User: My target is a putative NTP pyrophosphohydrolase from unclassified Caudoviricetes: MHIDYSKFINDVSAFHDITDTPNRDVPTKLSEAEIQLRCNLNREEDREFYEASVLHPSFFVAEGVDKIYVVAGTLVQMGLKDRINHRCEFLPFNNYWHGLELYDEMFLRAVQNNQLEAVVDASIAKIYLTCQILIDRKLDGCVMPMWDAIHGANMAKADPVTGKCRKREDGKVLKPEGWQPANILSTFHTWEASQTVTA

My starting design is an 84-residue minibinder: MTEEEIRELAEDRVEYLREEMPGLSEEVLDEALEAMIEIIRAGSEGDNPLSVFDFYFSRLETVLGLSDSEITSIFSRLPFKRVN

Backbone model:
Amino acid sequence: MHIDYSKFINDVSAFHDITDTPNRDVPTKLSEAEIQLRCNLNREEDREFYEASVLHPSFFVAEGVDKIYVVAGTLVQMGLKDRINHRCEFLPFNNYWHGLELYDEMFLRAVQNNQLEAVVDASIAKIYLTCQILIDRKLDGCVMPMWDAIHGANMAKADPVTGKCRKREDGKVLKPEGWQPANILSTFHTWEASQTVTA
Amino acid sequence: MTEEEIRELAEDRVEYLREEMPGLSEEVLDEALEAMIEIIRAGSEGDNPLSVFDFYFSRLETVLGLSDSEITSIFSRLPFKRVN
């Protein structure tokens, strides 16, 4: 699987722009409110990805995308956009789930303490290990179609007149009237059908 | 991994800590070395290194008196520039 980190960063940067969520070009420590938001978002997606591993594969891929999305959002908000394309040395693991659990924890601690370099290292490790788990399940081909569906649904949260999203008092993006979530099952089945034709 | 390979990797990381965090005591560096060896060993043997990490994090905090920020810095990888 080829991981297009630039696409992840660019798409999430666009989402931050329409939500007036910080999109920074210079490494920047987060405020206490920003730390709380990013840690809560990442903690939630970390848990949901683990839980989805025993669900239908479409939901498992979707939660993997959501997990990557919030990791990229943290990098964009901290001004670390150009760092996600660097390779780092990771601690060796025979079990990718065990490695992911460690780096999920290290990521949250790094964000909580505004340790910018540790956030970069843990972000790259989290994305790599998430992708390796999906590769082992032969689901990696569905990642980019699912990313596009979820990102499209996120961008559709914008008011068509203003081009901007509305936000709750805690910073969470609100859904406009008539908004539809990504069609996870349809996206998966379309990808699955395309593999049968090309095989 | 052999025990020699595990120790060599852990020692390289502690040497990085000596350079980047010169205020750490030898007692802290010894504990960090032991932690790195045990985390790497757990991962290479297919065990879950998170419980090993939590154990040593707690020891560095409660026994050696380090802050969360100091301990997070100890366990961070080498700067993102260490690519092969």

Where does it sit?

Advisor: Against the target's helical surface from His98 to Ala118 and the neighbouring strand and loop, Glu89 to Asn94. Structures and outcomes here are all computed, so experiments might disagree.

User: Binder Gly43 makes a backbone hydrogen bond with target Asn94. What's the effect of Gly43Lys on binding?

Advisor: Negative, by prediction. The design has no reliable placement, perhaps because a long side chain crowds this close backbone approach.

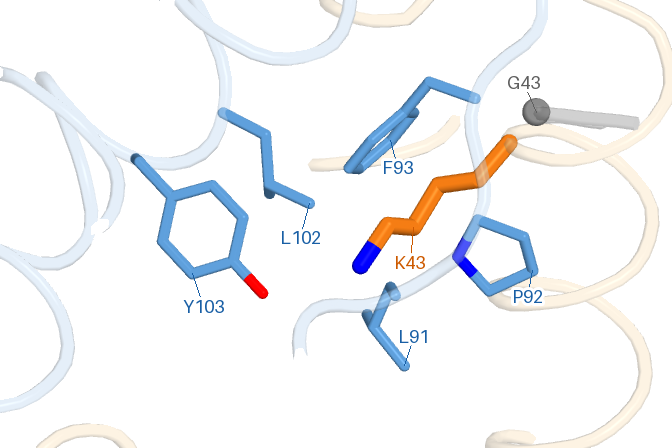
Gly43Lys overlaid on the earlier pose near target Leu91 and Phe93, with the old residue gray, the new orange and the target blue. Each close-up shows one of several predicted models, with close polar atoms joined by dashes; the discussion ignores those that don't recur across predictions.

User: Binder Asn48 touches target His98 and hydrogen-bonds to Glu101. I'm worried Asn48Gln might wreck binding. Should I be?

Advisor: Yes, binding is predicted to worsen. The pose becomes uncertain; the extra methylene may misplace the amide.

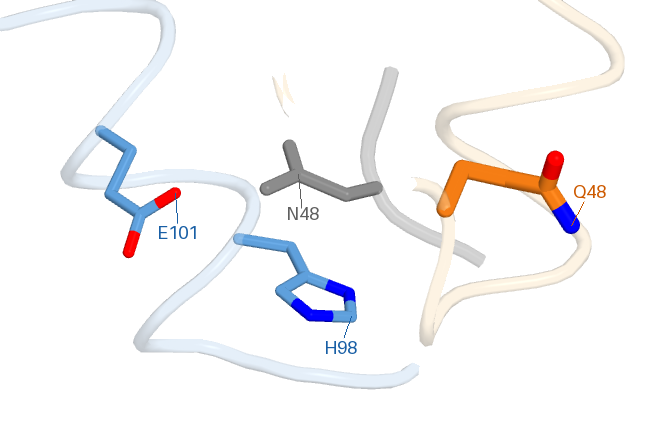
Asn48Gln overlaid on the earlier pose beside target His98 and Glu101.

User: Does Asn48Asp with Phe80Leu reduce affinity? Binder Phe80 only grazes target Cys88, Val120 and Asp121.

Advisor: No, predicted affinity increases, and this becomes the working design, the base for further substitutions. Leu80 nestles against target Phe90 and Asp121, while Asp48 sits near the like-charged target Glu101. Binder Asp68 gains bonds to target Arg109 and Asn113, and binder Val83 pairs backbones with target Arg87. Leucine may fit better, but neither substitution is tested alone.

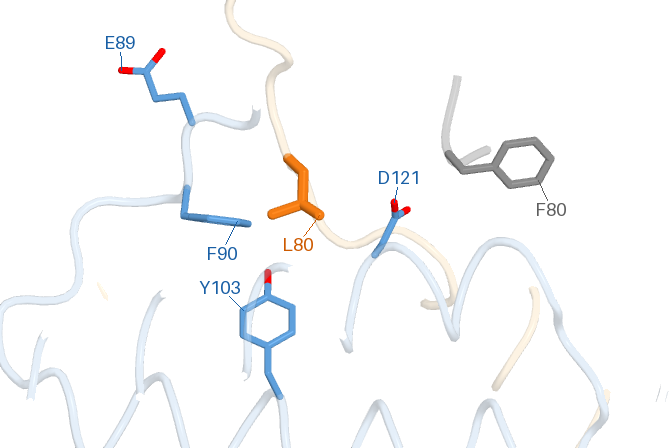
Phe80Leu near target Phe90 and Asp121, with the old binder overlaid on the new pose.

User: Binder Pro49 rests on target Phe93 and His98. Explain briefly how Pro49Val changes binding.

Advisor: It boosts predicted binding and joins the working design. Valine keeps both contacts, and binder Arg13 now reaches target Leu91. Losing proline's ring may let the helix settle, though the local contacts don't explain the gain.

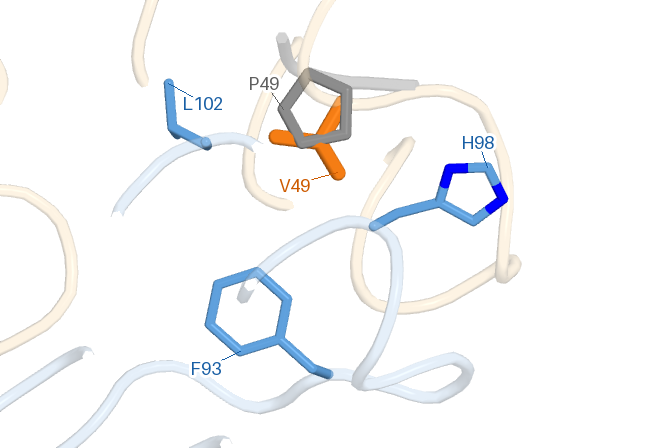
Pro49Val beside target Phe93, His98 and Leu102.

User: Binder Phe75 just brushes target Met106. Would ordering Phe75Asn give me a better binder?

Advisor: No, a far worse one is predicted. Asparagine still brushes Met106, but amid other shifts binder Asp68 loses its bonds to target Arg109 and Asn113. The phenyl ring may support the binder's own fold.

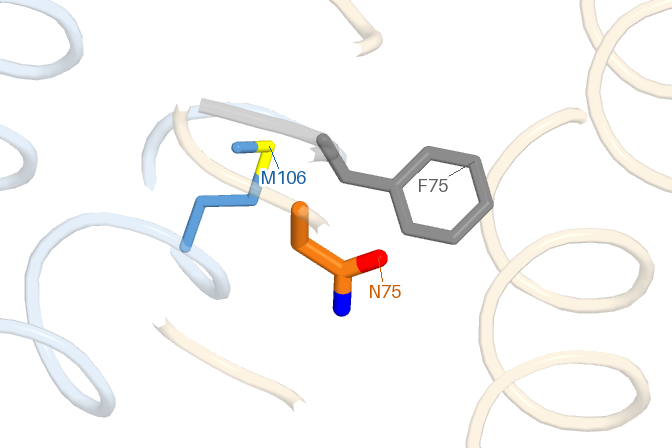
Phe75Asn beside target Met106.

User: Binder Val83 pairs backbones with target Arg87 and lies against it and Glu89. What's the effect of Val83Asn?

Advisor: Negative, and strongly so in the prediction. No dependable pose emerges. Valine's branched side chain favors strands, so asparagine may undermine the pairing.

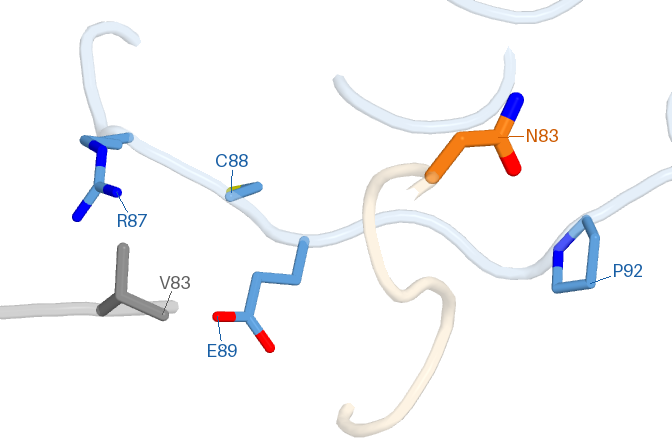
Val83Asn overlaid on the earlier pose along target Arg87 to Glu89.

User: Binder Arg77 skims target Glu117 and Asp121. Should I worry that Arg77His might wreck binding?

Advisor: No, predicted binding is about the same. Histidine skims only Asp121, suggesting these marginal contacts matter little. The working design keeps arginine.

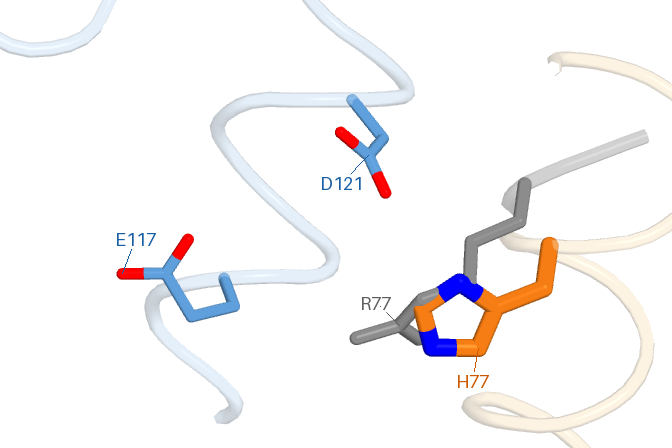
Arg77His near target Glu117 and Asp121.

User: Binder Ser76 touches target Ala118, while binder Pro79 touches target Tyr103 and shares a backbone hydrogen bond with Leu91. Does Ser76Arg with Pro79Glu reduce affinity?

Advisor: Yes, predicted affinity falls sharply, and the binder's position becomes unclear. Charges may be costly on this largely nonpolar surface, but either substitution could be responsible.

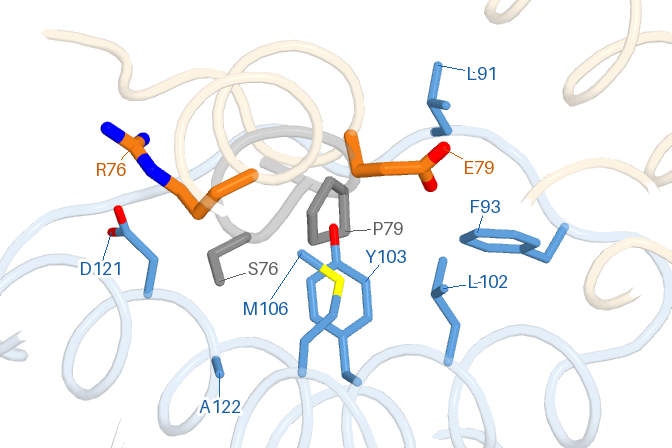
Ser76Arg and Pro79Glu near target Leu91, Tyr103, Met106 and Asp121.

User: Back to binder Gly43 and its backbone bond to target Asn94. Briefly, how does Gly43Tyr change binding?

Advisor: It erodes predicted binding. Tyrosine reaches target Leu91, Phe93 and Gly99, but the backbone bond disappears and binder Leu50 leaves target Leu102. The added packing apparently cannot replace glycine's close fit.

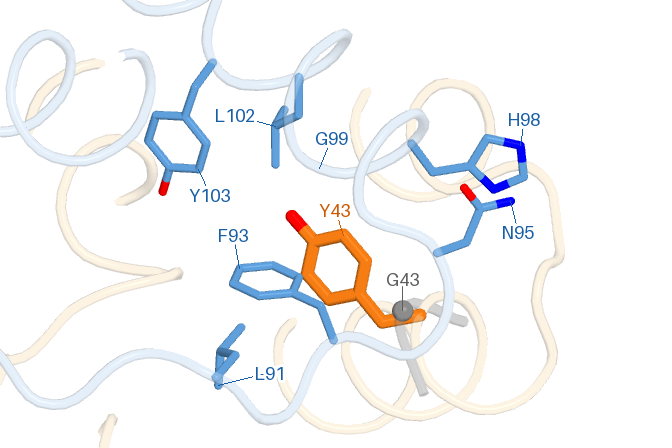
Gly43Tyr among target Leu91, Phe93 and Gly99.

User: Binder Ser44 hydrogen-bonds through its backbone to target Asn94, and binder Phe75 grazes target Met106. Would ordering Ser44Arg with Phe75Tyr give me a better binder?

Advisor: No, it is expected to be worse. Arg44 loses the bond and hardly meets Asn94, while Tyr75 still grazes Met106. The lost bond or the added hydroxyl could be the cost.

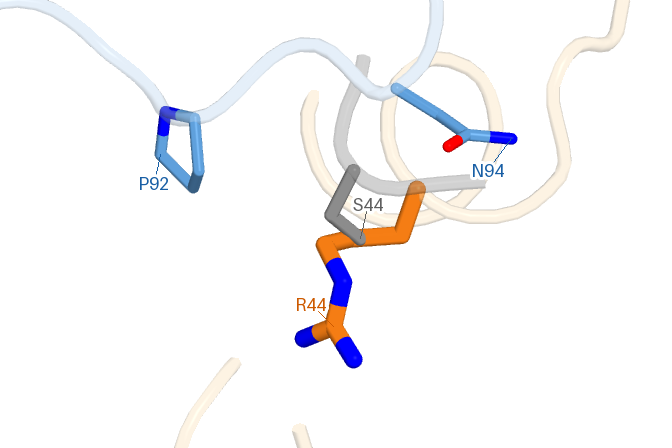
Ser44Arg beside target Pro92 and Asn94.

User: Binder Leu9 leans on target Leu91 and Pro92. What's the effect of Leu9Phe?

Advisor: Negative, by a large predicted margin. The design finds no convincing pose, possibly because the rigid ring is too bulky for leucine's space.

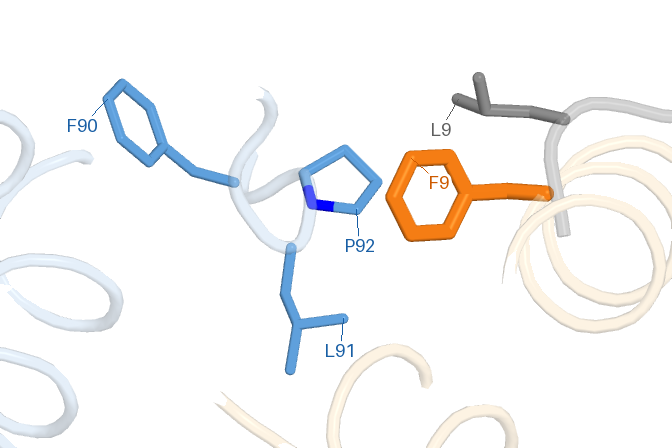
Leu9Phe near target Phe90, Leu91 and Pro92.

User: I'm worried about Val83Gln, where the binder's valine meets target Arg87 and Glu89. Should I be?

Advisor: Yes, binding is predicted to worsen greatly. As with asparagine, the placement is unreliable, suggesting this strand position prefers a compact, nonpolar side chain to an amide.

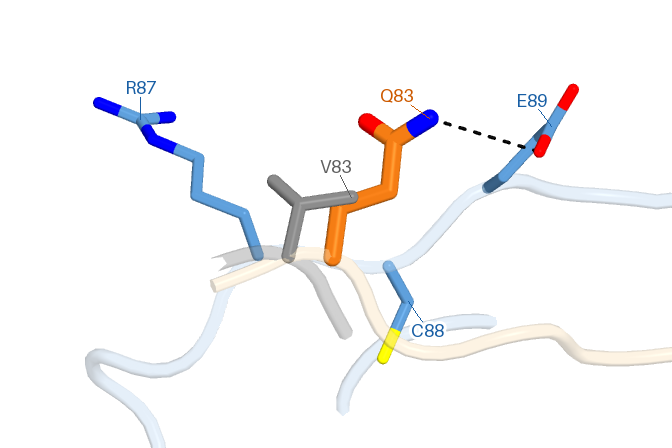
Val83Gln along target Arg87, Cys88 and Glu89.

User: Does Gly43Asn with Phe75Tyr reduce affinity? Those binder positions currently bond to target Asn94 and brush target Met106, respectively.

Advisor: Yes, computed affinity decreases. Asn43 touches target Phe93 but loses the backbone bond, and Tyr75 stays marginal. The result fits a preference for glycine, though Phe75Tyr may contribute.

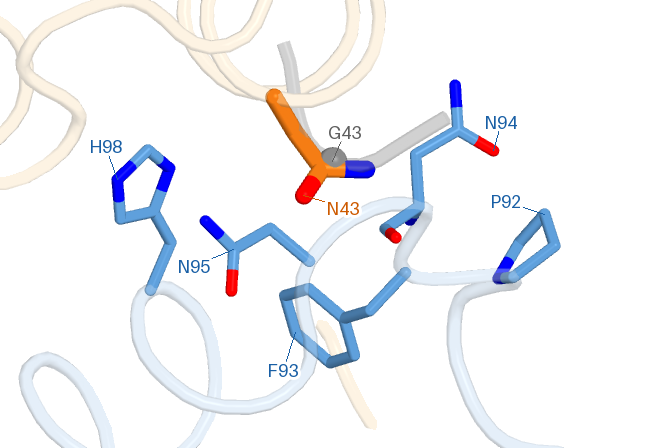
Gly43Asn near target Phe93 and Asn94.

User: Explain briefly how Pro79Ile changes binding, given the proline's contact with target Tyr103 and backbone bond to target Leu91.

Advisor: It greatly boosts predicted binding and enters the working design. Isoleucine fits among target Leu91, Leu102, Tyr103 and Met106, and its backbone now bonds to Tyr103. Binder Phe53 gains contact with target Glu105 and Arg109. Filling this hydrophobic pocket probably outweighs the contacts lost, including those of binder Leu9 and Arg13 with target Leu91.

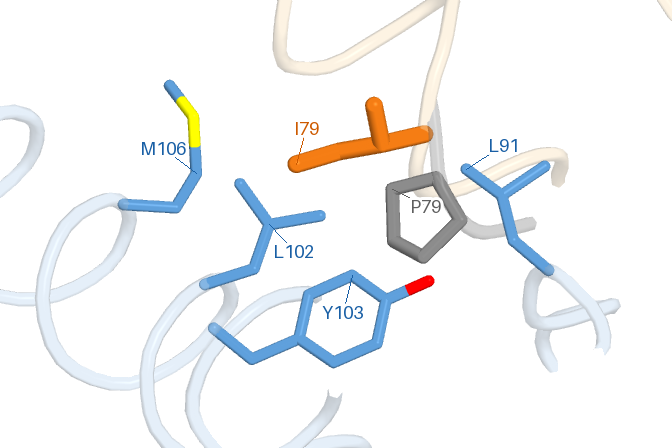
Pro79Ile among target Leu91, Leu102, Tyr103 and Met106, with the old binder overlaid on the new pose.

User: Binder Arg82 now forms salt bridges with target Glu117 and Asp121 and hydrogen-bonds to His86. Would ordering Arg82Trp give me a better binder?

Advisor: No, the prediction is a worse one. Tryptophan rests on target His86 but makes none of those bonds. The acidic patch likely needs a positive partner.

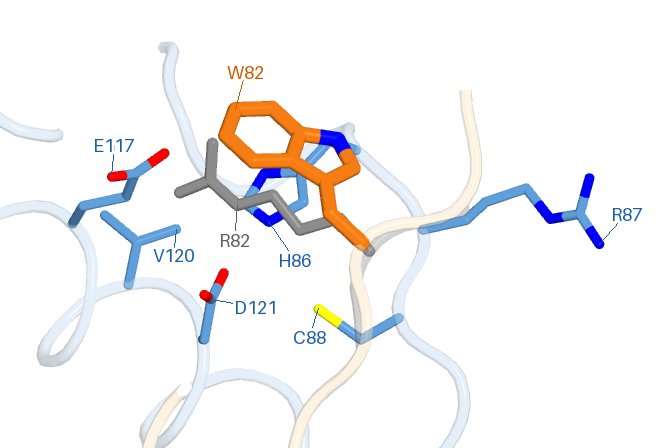
Arg82Trp near target His86, Glu117 and Asp121.

User: Binder Arg13 bonds to both the side chain and backbone of target Glu89. What's the effect of Arg13His together with Arg82Glu at that acidic patch?

Advisor: Negative, as modelled. His13 only skims target Glu89 and Leu91, and Glu82 keeps just a contact with target His86. Both positions lose salt bridges, which probably hurts, though their shares can't be separated.

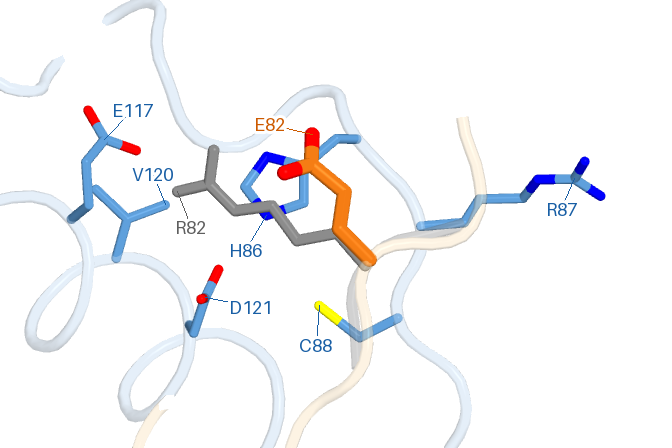
Arg82Glu near target His86, Glu117 and Asp121.

User: Binder Ser69 hydrogen-bonds to target Gln115 through backbone and side chain, while binder Asn84 has no lasting contact. Should I worry about Ser69Thr with Asn84Leu?

Advisor: No, predicted binding hardly moves, and the working design stays. Thr69 trades the side-chain bond for packing on Gln115, perhaps an even exchange, and Leu84 merely grazes target Asn85.

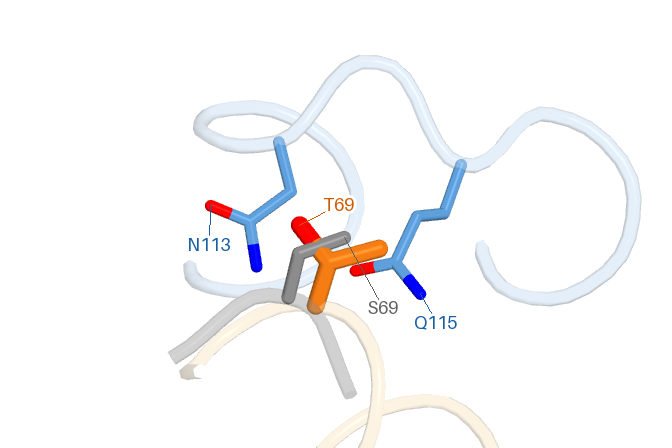
Ser69Thr beside target Asn113 and Gln115.

User: Binder Leu50 lies against target Glu105. Does Leu50Arg reduce affinity?

Advisor: No, predicted affinity is about steady. Arginine touches target Glu101 and forms a salt bridge with Glu105, which binder Phe53 no longer contacts. Competition from water may limit the bridge's value. The working design keeps leucine.

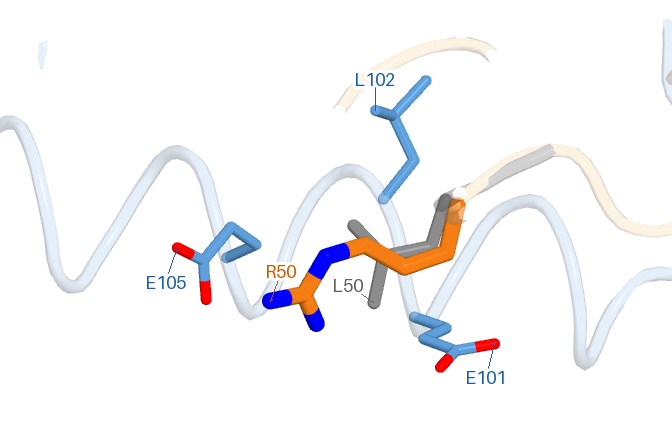
Leu50Arg near target Glu101, Leu102 and Glu105.

User: Which design is best overall?

Advisor: The one carrying Asn48Asp, Pro49Val, Pro79Ile and Phe80Leu, predicted to bind far better than the start, with a confidently modelled interface: MTEEEIRELAEDRVEYLREEMPGLSEEVLDEALEAMIEIIRAGSEGDDVLSVFDFYFSRLETVLGLSDSEITSIFSRLILKRVN

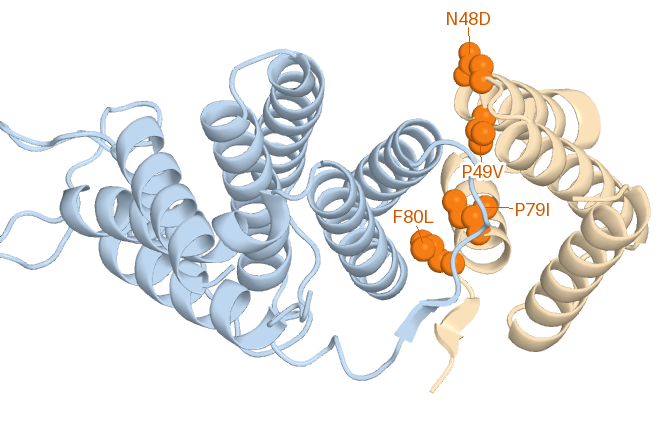
The final complex, with the target pale blue, the binder pale orange and the changed side chains as orange spheres.

User: What does this target want from a binder?

Advisor: The predictions favor aliphatic side chains on its nonpolar surface: binder Ile79 among target Leu91, Leu102, Tyr103 and Met106, binder Val49 on target Phe93 and His98, and binder Leu80, tested only alongside Asp48, on target Phe90.

Around these, they favor complementary charges, with binder Arg82 facing target Glu117 and Asp121 and, less directly supported, binder Arg13 facing target Glu89 and binder Asp68 facing target Arg109. They also favor keeping backbone pairing, through tiny Gly43 at target Asn94 and strand-forming Val83 at target Arg87.

On the binder, they argue against larger residues at 43, amides at 75 or 83, phenylalanine at 9, losing the positive charge at 82, and charging 76 and 79 together. Extra contacts alone, even a salt bridge, need not improve predicted binding.